# Antibody recognition of a *Paenibacillus oryzae* protein

The target was the nitrile hydratase alpha/thiocyanate hydrolase gamma domain-containing protein of *Paenibacillus oryzae*.

Target sequence: MASQQELQTQIIEKAWADEDFKKKLIANPIAALKEAFGLDIPANINVEVLEETADKYYLVLPQSPSASKNQVMGPRWL

Starting antibody Fv, numbered sequentially along each chain: VH: EVQLQESGPSLVKPSQTLSLTCSVTGDSVSSMAWSWIRKFPGNKLEYMGYINPLASTYYHPSLKSRISITRDTSKNQYYLQLNSVTTEDTATYYCARMDLKYWGQGTSVTVSS VL: DIVLTQSPATLSVTPGDSVSLSCRASQSVGTVLHWYQQKSHESPRLLIKYASESVSGIPSRFSGSGSGTDFTLSINSVETEDFGMYFCQQFESNPLTFGGGTKLEIK

Folding the sequences together gives this model.
Amino acid sequence: MASQQELQTQIIEKAWADEDFKKKLIANPIAALKEAFGLDIPANINVEVLEETADKYYLVLPQSPSASKNQVMGPRWL
Amino acid sequence: EVQLQESGPSLVKPSQTLSLTCSVTGDSVSSMAWSWIRKFPGNKLEYMGYINPLASTYYHPSLKSRISITRDTSKNQYYLQLNSVTTEDTATYYCARMDLKYWGQGTSVTVSS
Amino acid sequence: DIVLTQSPATLSVTPGDSVSLSCRASQSVGTVLHWYQQKSHESPRLLIKYASESVSGIPSRFSGSGSGTDFTLSINSVETEDFGMYFCQQFESNPLTFGGGTKLEIK
Repeated sequence: MASQQELQTQIIEKAWADEDFKKKLIANPIAALKEAFGLDIPANINVEVLEETADKYYLVLPQSPSASKNQVMGPRWL
Repeated sequence: EVQLQESGPSLVKPSQTLSLTCSVTGDSVSSMAWSWIRKFPGNKLEYMGYINPLASTYYHPSLKSRISITRDTSKNQYYLQLNSVTTEDTATYYCARMDLKYWGQGTSVTVSS
Repeated sequence: DIVLTQSPATLSVTPGDSVSLSCRASQSVGTVLHWYQQKSHESPRLLIKYASESVSGIPSRFSGSGSGTDFTLSINSVETEDFGMYFCQQFESNPLTFGGGTKLEIK
């Protein structure tokens, strides 16, 4: 759990520091994550990367507990 | 700037274990994924495997029974161990960051009795 | 395994010629294919990423095209420093694989 949170932070920090990586992460997140971090995301999983701004935020609604087989907090694509 | 340097023996006897070290400067071994690649005589490249920030590994299927990639984050190094080598493992071995943008110089390893 | 077949195996050219090197994948890799140059006694150098994207520090005479299974590296007006080996490499699917290479030589 803690190492997955650390990796998520590292992905975000790399995107802030490296504009080429950020552009690729937004355009093709699966390839960018594999190339930079060696993450093998299953083919049936889709990842969308959204960049917040000063005036646009995202409220992420996870799958409800009654519909989900897995109650794990944190990013499910890791 | 990111720099990688391979070190280890240049000659290994058949059936022994090949052990190589990659020393990394300018980047953190714990925060990125790191690869081993080898080039055989005849200019054929083989991607051997990688270790990621979660310490998870991927190995080429033909090597899976013999290969181990590990790391020591306190020394900022990662390692290749290839067991039960044969003359067919004679190659130049490279360490590289997973995105293959930064490579070591390569180290030539001969497997011979 | 995704097999990358490069052709021709050897390409003999005069400086100033424009050339195209072919890479064909045994199954689709989308655009997740990279091109590398390797000169004698050197490590590979990334030339083109994601089939067609430029890389900082690489001369503009290098360009790439293609998607799916058929890819081309083009060198416009070859210079003497360009002779060496050229490899394609796919990052779409494990195991990650390289092509067999094309040797670009002076003739």

All structures were computed, and every effect on binding was inferred from those models rather than measured.

## CDR-H2 and its neighbours around target G38

Trial 1 introduced heavy-chain Y50I+L54Y into the starting design. Y50 had rested against target G38 and hydrogen-bonded to target D40, while L54 lay against target L7. In short, the prediction was much worse binding, and the starting design remained the running best. The variant could not be placed reliably on the target. Isoleucine lacks the hydroxyl needed for the bond to D40, and tyrosine may have been too bulky beside L7, but the two effects could not be separated.

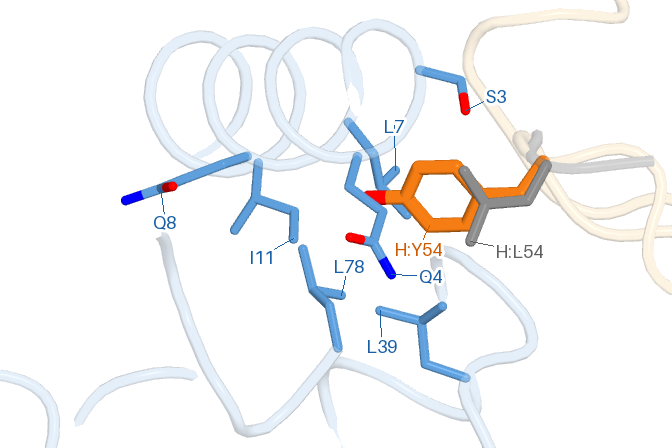
Heavy-chain L54Y laid onto the earlier design's pose near target Q4, L7 and I11, with the old side chain gray, the new one orange and target residues blue. In every panel, a dashed line is a polar contact in that particular model; the description keeps to bonds found in a majority of the models.

Trial 2 combined heavy-chain Y50Q+L54M with light-chain Y50D. The heavy-chain residues had contacted target G38, D40 and L7, while light-chain Y50 touched target K24 and hydrogen-bonded to target E35. Predicted engagement of the target waned sharply relative to the running best, and no dependable complex emerged. Both chains had lost an aromatic contact, and the new aspartate may have been repelled by E35.

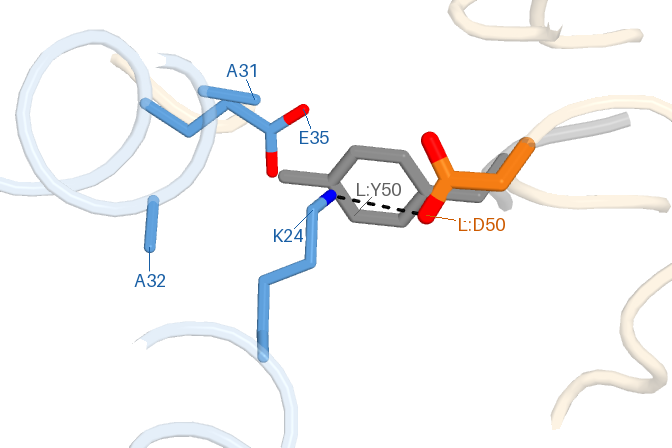
Light-chain Y50D with target K24, A31, A32 and E35.

Trial 3 joined heavy-chain A33F+Y50S to light-chain N94D. A33 had sat against target F37, Y50 spanned target G38 and D40, and N94 hydrogen-bonded to target K34 and D40. Modelled binding went down steeply, leaving the binding mode undetermined. Phenylalanine may have crowded the target, serine was probably too short to replace tyrosine, and aspartate would have brought a like charge toward D40.

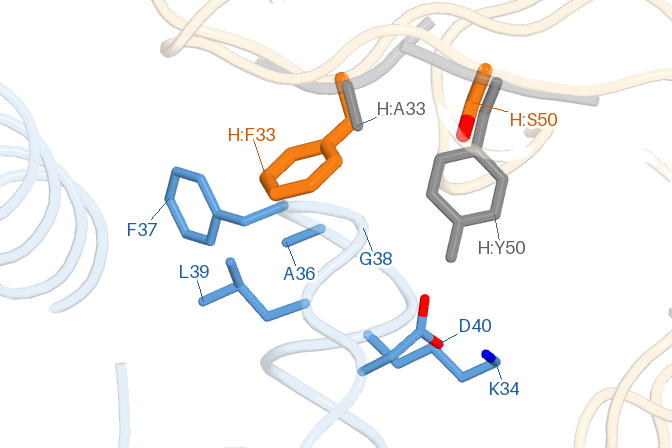
Heavy-chain A33F+Y50S laid onto the earlier design's pose, beside target K34, F37, G38 and D40.

Trial 4 made heavy-chain N52Y+D99K and light-chain F91Y. N52 had hydrogen-bonded to the backbone of target G38. D99 and F91 both lay against target E35, with D99 also bonding to it backbone to backbone. The combination was expected to weaken binding greatly, and it gave no trustworthy arrangement of the chains. A tyrosine at heavy-chain 52 may have been unable to reproduce the short reach of the amide to the target backbone, although either accompanying mutation could have contributed.

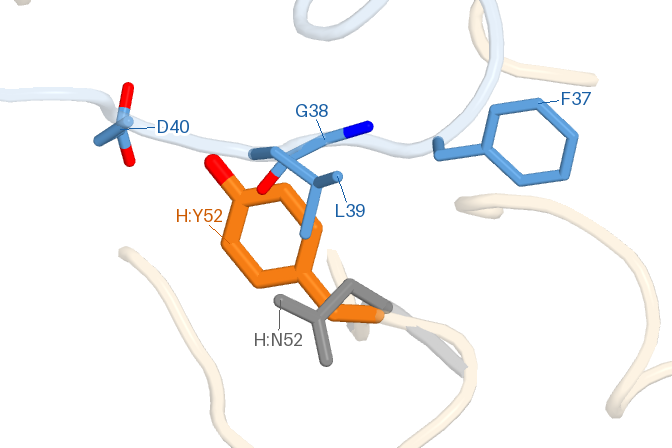
Heavy-chain N52Y laid onto the earlier design's pose, beside target F37, G38, L39 and D40.

Trial 5 placed glutamine at heavy-chain Y50Q+N52Q and light-chain E53Q. The heavy-chain pair had bonded to target D40 and the G38 backbone, and E53 formed a salt bridge with target K24. These mutations likely disfavored complex formation strongly, and the model settled on no credible pose. Glutamine can still form hydrogen bonds, but it removed a ring, lengthened an amide and neutralized a charge, suggesting that polarity alone was insufficient.

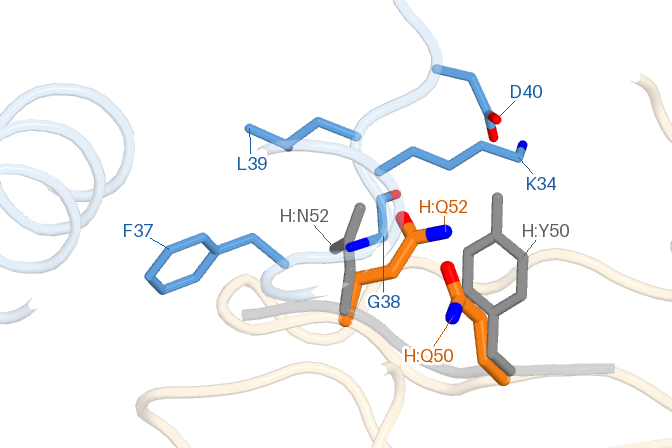
Heavy-chain N52Q+Y50Q laid onto the earlier design's pose, with target K34, G38, L39 and D40.

Trial 6 tested heavy-chain Y50S+N52T+D99R, replacing residues that had contacted target D40, G38 and E35. In brief, far poorer binding was predicted than for the running best, with no reliable docking. The small hydroxyl side chains may have fallen short of the target loop. Arginine might have seemed a natural partner for E35, but neither it nor the earlier lysine had rescued its variant.

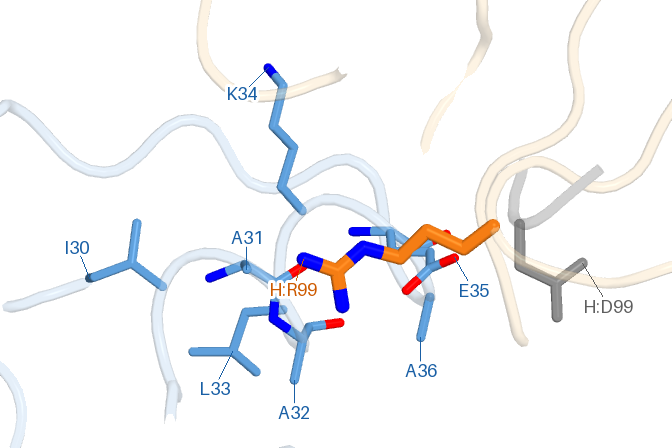
Heavy-chain D99R laid onto the earlier design's pose, near target K34, E35 and A36.

Trial 7 was confined to heavy-chain Y50T+N52S, the residues that had covered target G38 and bonded to its backbone and to D40. Computed engagement again fell away markedly, and the position of the antibody was uncertain. Since nothing else had changed, shortening this pair was enough to cause the loss, probably by withdrawing both packing surface and hydrogen-bonding groups from the loop.

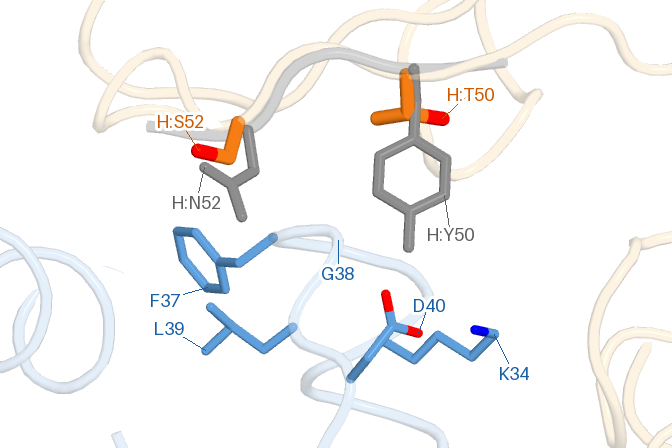
Heavy-chain N52S+Y50T laid onto the earlier design's pose, with target F37, G38, L39 and D40.

Trial 8 comprised heavy-chain Y50L+L54M+M98E. Y50 had met target G38 and D40, L54 met target L7, and M98 lay across target K34, E35 and G38. Predicted binding dropped far below that of the running best, and no convincing complex was obtained. Leucine could not bond to D40, while glutamate would have placed a negative charge on a previously nonpolar contact near E35.

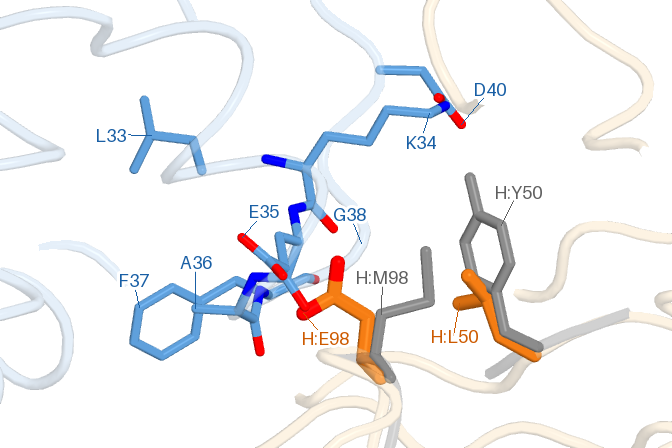
Heavy-chain M98E+Y50L laid onto the earlier design's pose, near target K34, E35, G38 and D40.

## CDR-H3, CDR-H1 and the target helices

Trial 9 brought together heavy-chain A55G+D99Y and light-chain V32N. A55 had made no consistent contact, D99 touched target E35 and bonded to its backbone, and V32 rested on target A31. The set was expected to improve binding, and it became the running best, with all three mutations carried forward.

Y99 retained the interactions with E35, extended across target K14, F21 and A36, and hydrogen-bonded to target D18. G55 remained out of steady contact, N32 only grazed target N28 and A31, and heavy-chain Y50 gained a hydrogen bond to target K34. The new tyrosine was the most plausible source of the gain, although it was not tested alone. Its ring suited the nonpolar surfaces of F21, A36 and the K14 side chain, while its hydroxyl suited the acidic D18.

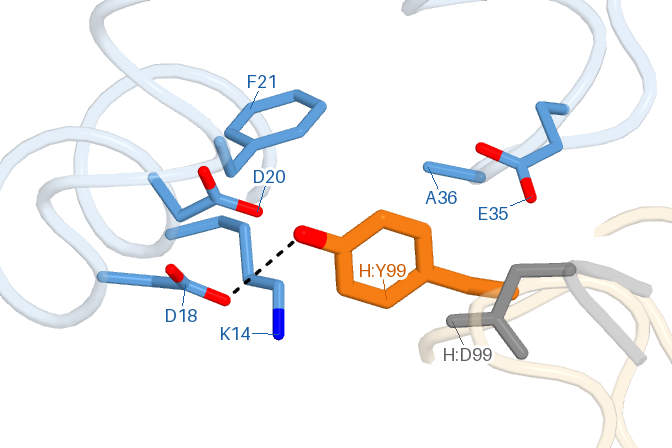
Heavy-chain D99Y with target K14, D18, F21, E35 and A36.

Trial 10 added heavy-chain A33G+L100Q. In the running best, A33 touched target F37 and shared a backbone hydrogen bond with target A36, while L100 only brushed target E35. The pair likely favored complex formation, and both mutations were retained in a new running best.

G33 kept the backbone bond but gave up the F37 contact, and Q100 lay at the fringe of target D18 and E35. Heavy-chain Y50, N52 and Y99 gained packing against target D40, L39 and D18, respectively, although light-chain Y50 lost its hydrogen bond to E35. Removing the methyl group may have let the heavy chain settle closer, or glutamine may have suited its acidic surroundings better than leucine.

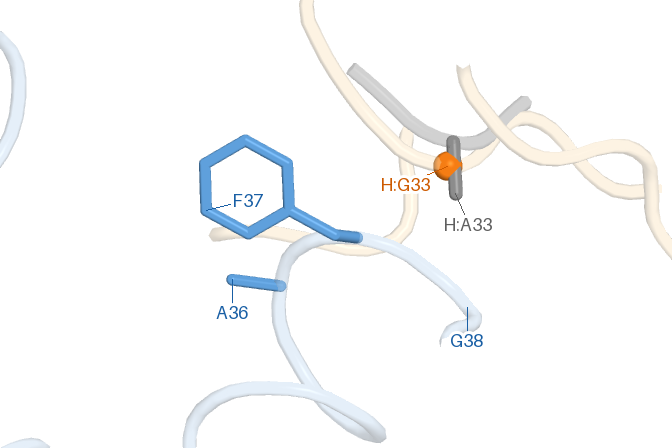
Heavy-chain A33G beside target A36, F37 and G38.

Trial 11 paired heavy-chain G33T with light-chain S93D. G33 had bonded to the backbone of target A36, and S93 made glancing contact with target K34. The upshot was a prediction of much weaker binding than for the running best.

T33 kept the backbone bond and added hydrogen bonds to the backbone of target A36, F37 and G38, while D93 made no lasting contact. Heavy-chain M32, M98 and Y99 gained interactions, but N52 lost its bond to G38, M32 left F37, and Y50 no longer packed against D40. Threonine may therefore have made its own contacts at its neighbours' expense, though the aspartate could not be excluded as a cause.

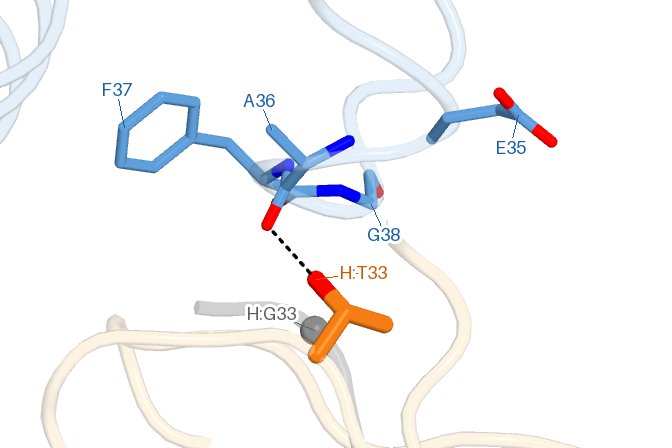
Heavy-chain G33T with target E35, A36, F37 and G38.

Trial 12 combined heavy-chain G33Y with light-chain Y50M+F91M. G33 had bonded to target A36, and the light-chain rings rested against target K24 and E35, respectively. Modelled engagement diminished greatly, with no well-defined complex. Tyrosine probably had little room where the two backbones met, and flexible methionines may have been poor substitutes for flat aromatic surfaces.

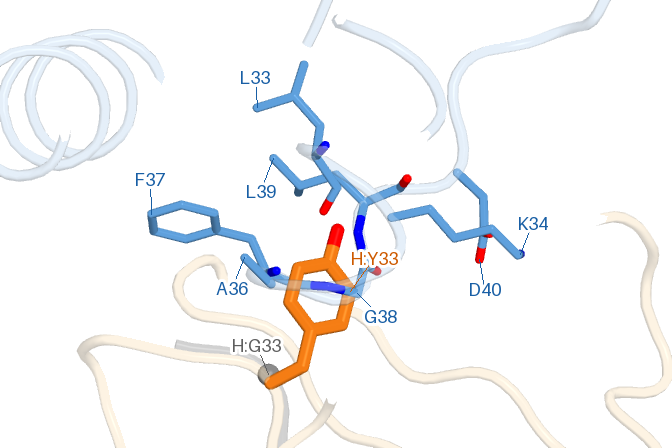
Heavy-chain G33Y laid onto the earlier design's pose, among target K34, A36, F37 and G38.

## Contacts around target D40 and D18

Trial 13 introduced heavy-chain S30L+M32Q+Y50F. S30 had skimmed target Q10, M32 lay against target A36 and F37, and Y50 hydrogen-bonded to target K34 and D40 while packing against G38 and D40. Computed binding went down substantially from the running best.

L30 remained peripheral, Q32 exchanged F37 for target K14, and F50 retained only the G38 contact. Heavy-chain N52 also lost its hold on G38 and L39, despite new contacts from P53, L54 and Y99. The missing hydroxyl may have loosened the grip on this loop, with the polar Q32 possibly adding to the loss.

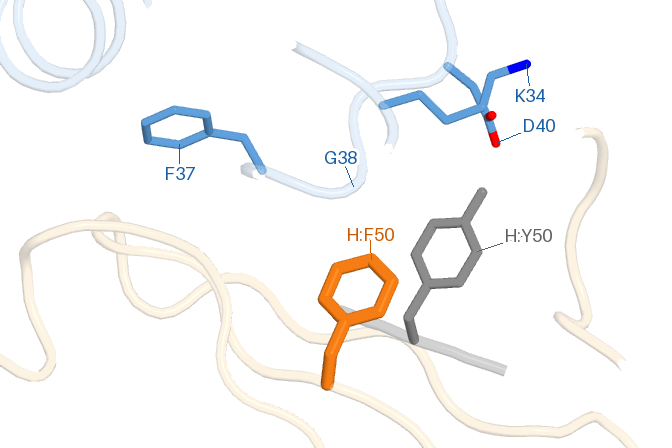
Heavy-chain Y50F with target K34, F37, G38 and D40.

Trial 14 removed hydroxyl groups through heavy-chain Y58F+Y99F. Y58 had only just reached target D40, whereas Y99 covered target K14, D18, F21 and A36 and hydrogen-bonded to D18. The pair was expected to weaken binding, though less severely than the previous variant, and it was not retained.

F58 stayed marginal, and F99 preserved the contacts with K14, F21 and A36 but lost D18 entirely. Heavy-chain Y50 also lost packing against D40. The bond to D18 was the likeliest cost, suggesting that both the ring and the hydroxyl of Y99 contributed.

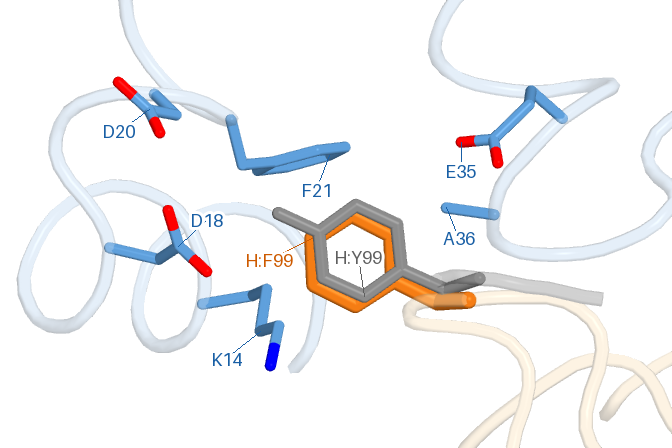
Heavy-chain Y99F with target K14, D18, F21 and A36.

Trial 15 made heavy-chain G33M+Y58T and light-chain E53N. G33 had bonded to target A36, Y58 grazed target D40, and E53 formed a salt bridge with target K24 while lying near the like-charged target D20. The mutations likely disfavored complex formation by a wide margin.

M33 kept the backbone bond and touched target F37 and G38, T58 hydrogen-bonded to D40, and N53 lost steady contact. Although some other interactions appeared, heavy-chain Y50, N52 and M98 lost packing against D40, L39 and G38, respectively. As with threonine, a side chain at position 33 may have displaced its neighbours, and the lost salt bridge offered another explanation.

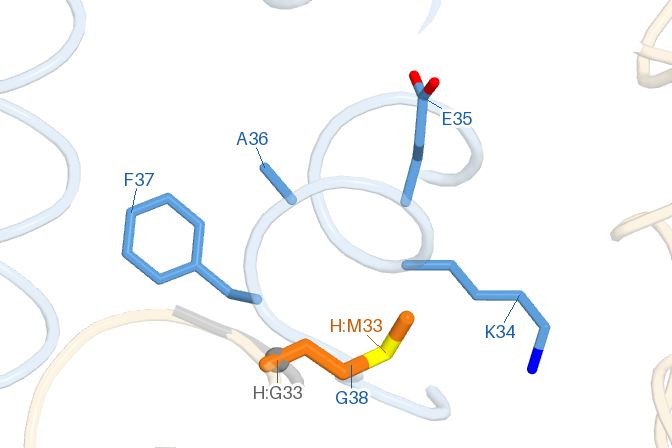
Heavy-chain G33M beside target A36, F37 and G38.

Trial 16 paired heavy-chain Y50F with light-chain N94W. Each original residue had hydrogen-bonded to both target K34 and D40, and Y50 also packed against G38 and D40. In sum, binding was predicted to be far worse than for the running best, and no pose could be assigned with confidence. Replacing both polar groups with largely nonpolar ones probably left these charged target residues without suitable partners.

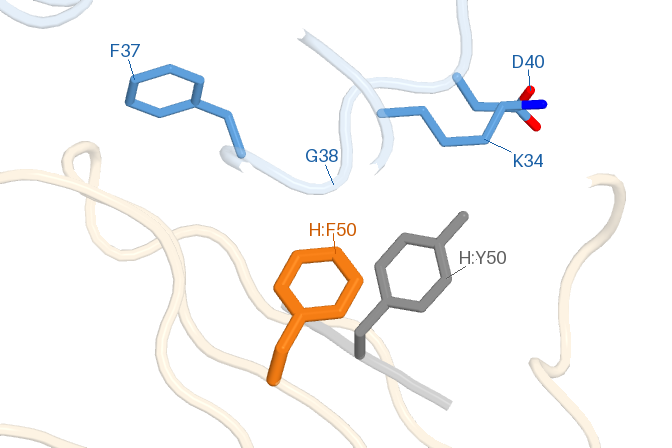
Heavy-chain Y50F laid among target K34, F37, G38 and D40.

## The interface as a whole

The overall best design came from trial 10 and carried heavy-chain A33G+A55G+D99Y+L100Q and light-chain V32N. Its interface was modelled with confidence, and its predicted binding was far better than that of the starting design.

Final sequence: VH: EVQLQESGPSLVKPSQTLSLTCSVTGDSVSSMGWSWIRKFPGNKLEYMGYINPLGSTYYHPSLKSRISITRDTSKNQYYLQLNSVTTEDTATYYCARMYQKYWGQGTSVTVSS VL: DIVLTQSPATLSVTPGDSVSLSCRASQSVGTNLHWYQQKSHESPRLLIKYASESVSGIPSRFSGSGSGTDFTLSINSVETEDFGMYFCQQFESNPLTFGGGTKLEIK

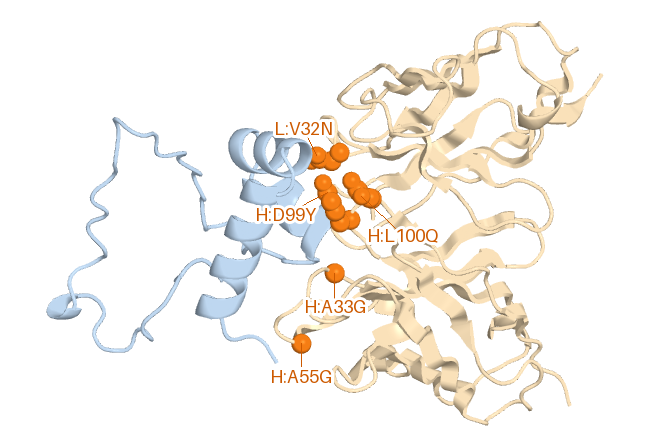
The whole final complex, with the target pale blue, the binder pale orange and side chains that differ from the start shown as orange spheres.

The predictions favored precisely placed polar groups around the target's K34 to D40 segment: tyrosine at heavy-chain 50 and asparagine at light-chain 94 for K34 and D40, and asparagine at heavy-chain 52 for the G38 backbone. They also favored glycine at heavy-chain 33, where the backbones met, and tyrosine at heavy-chain 99, covering K14, F21 and A36 while bonding to D18. Nonpolar heavy-chain M32, P53, L54 and M98 supplied packing around target L7 and A36 to G38. Light-chain H34 and F91 engaged E35, K49 paired with D20, and Y50 and E53 met K24.

Because mutations were always made in combination, these preferences remained inferences. The predictions argued most consistently against replacing heavy-chain Y50 or N52 and against side chains larger than alanine at heavy-chain 33. They also discouraged removing the hydroxyl of Y99, stripping the polar partners from K34 and D40, and adding negative charge beside E35 or D40. New contacts offered no predicted advantage when they came with a looser hold on the loop around target G38.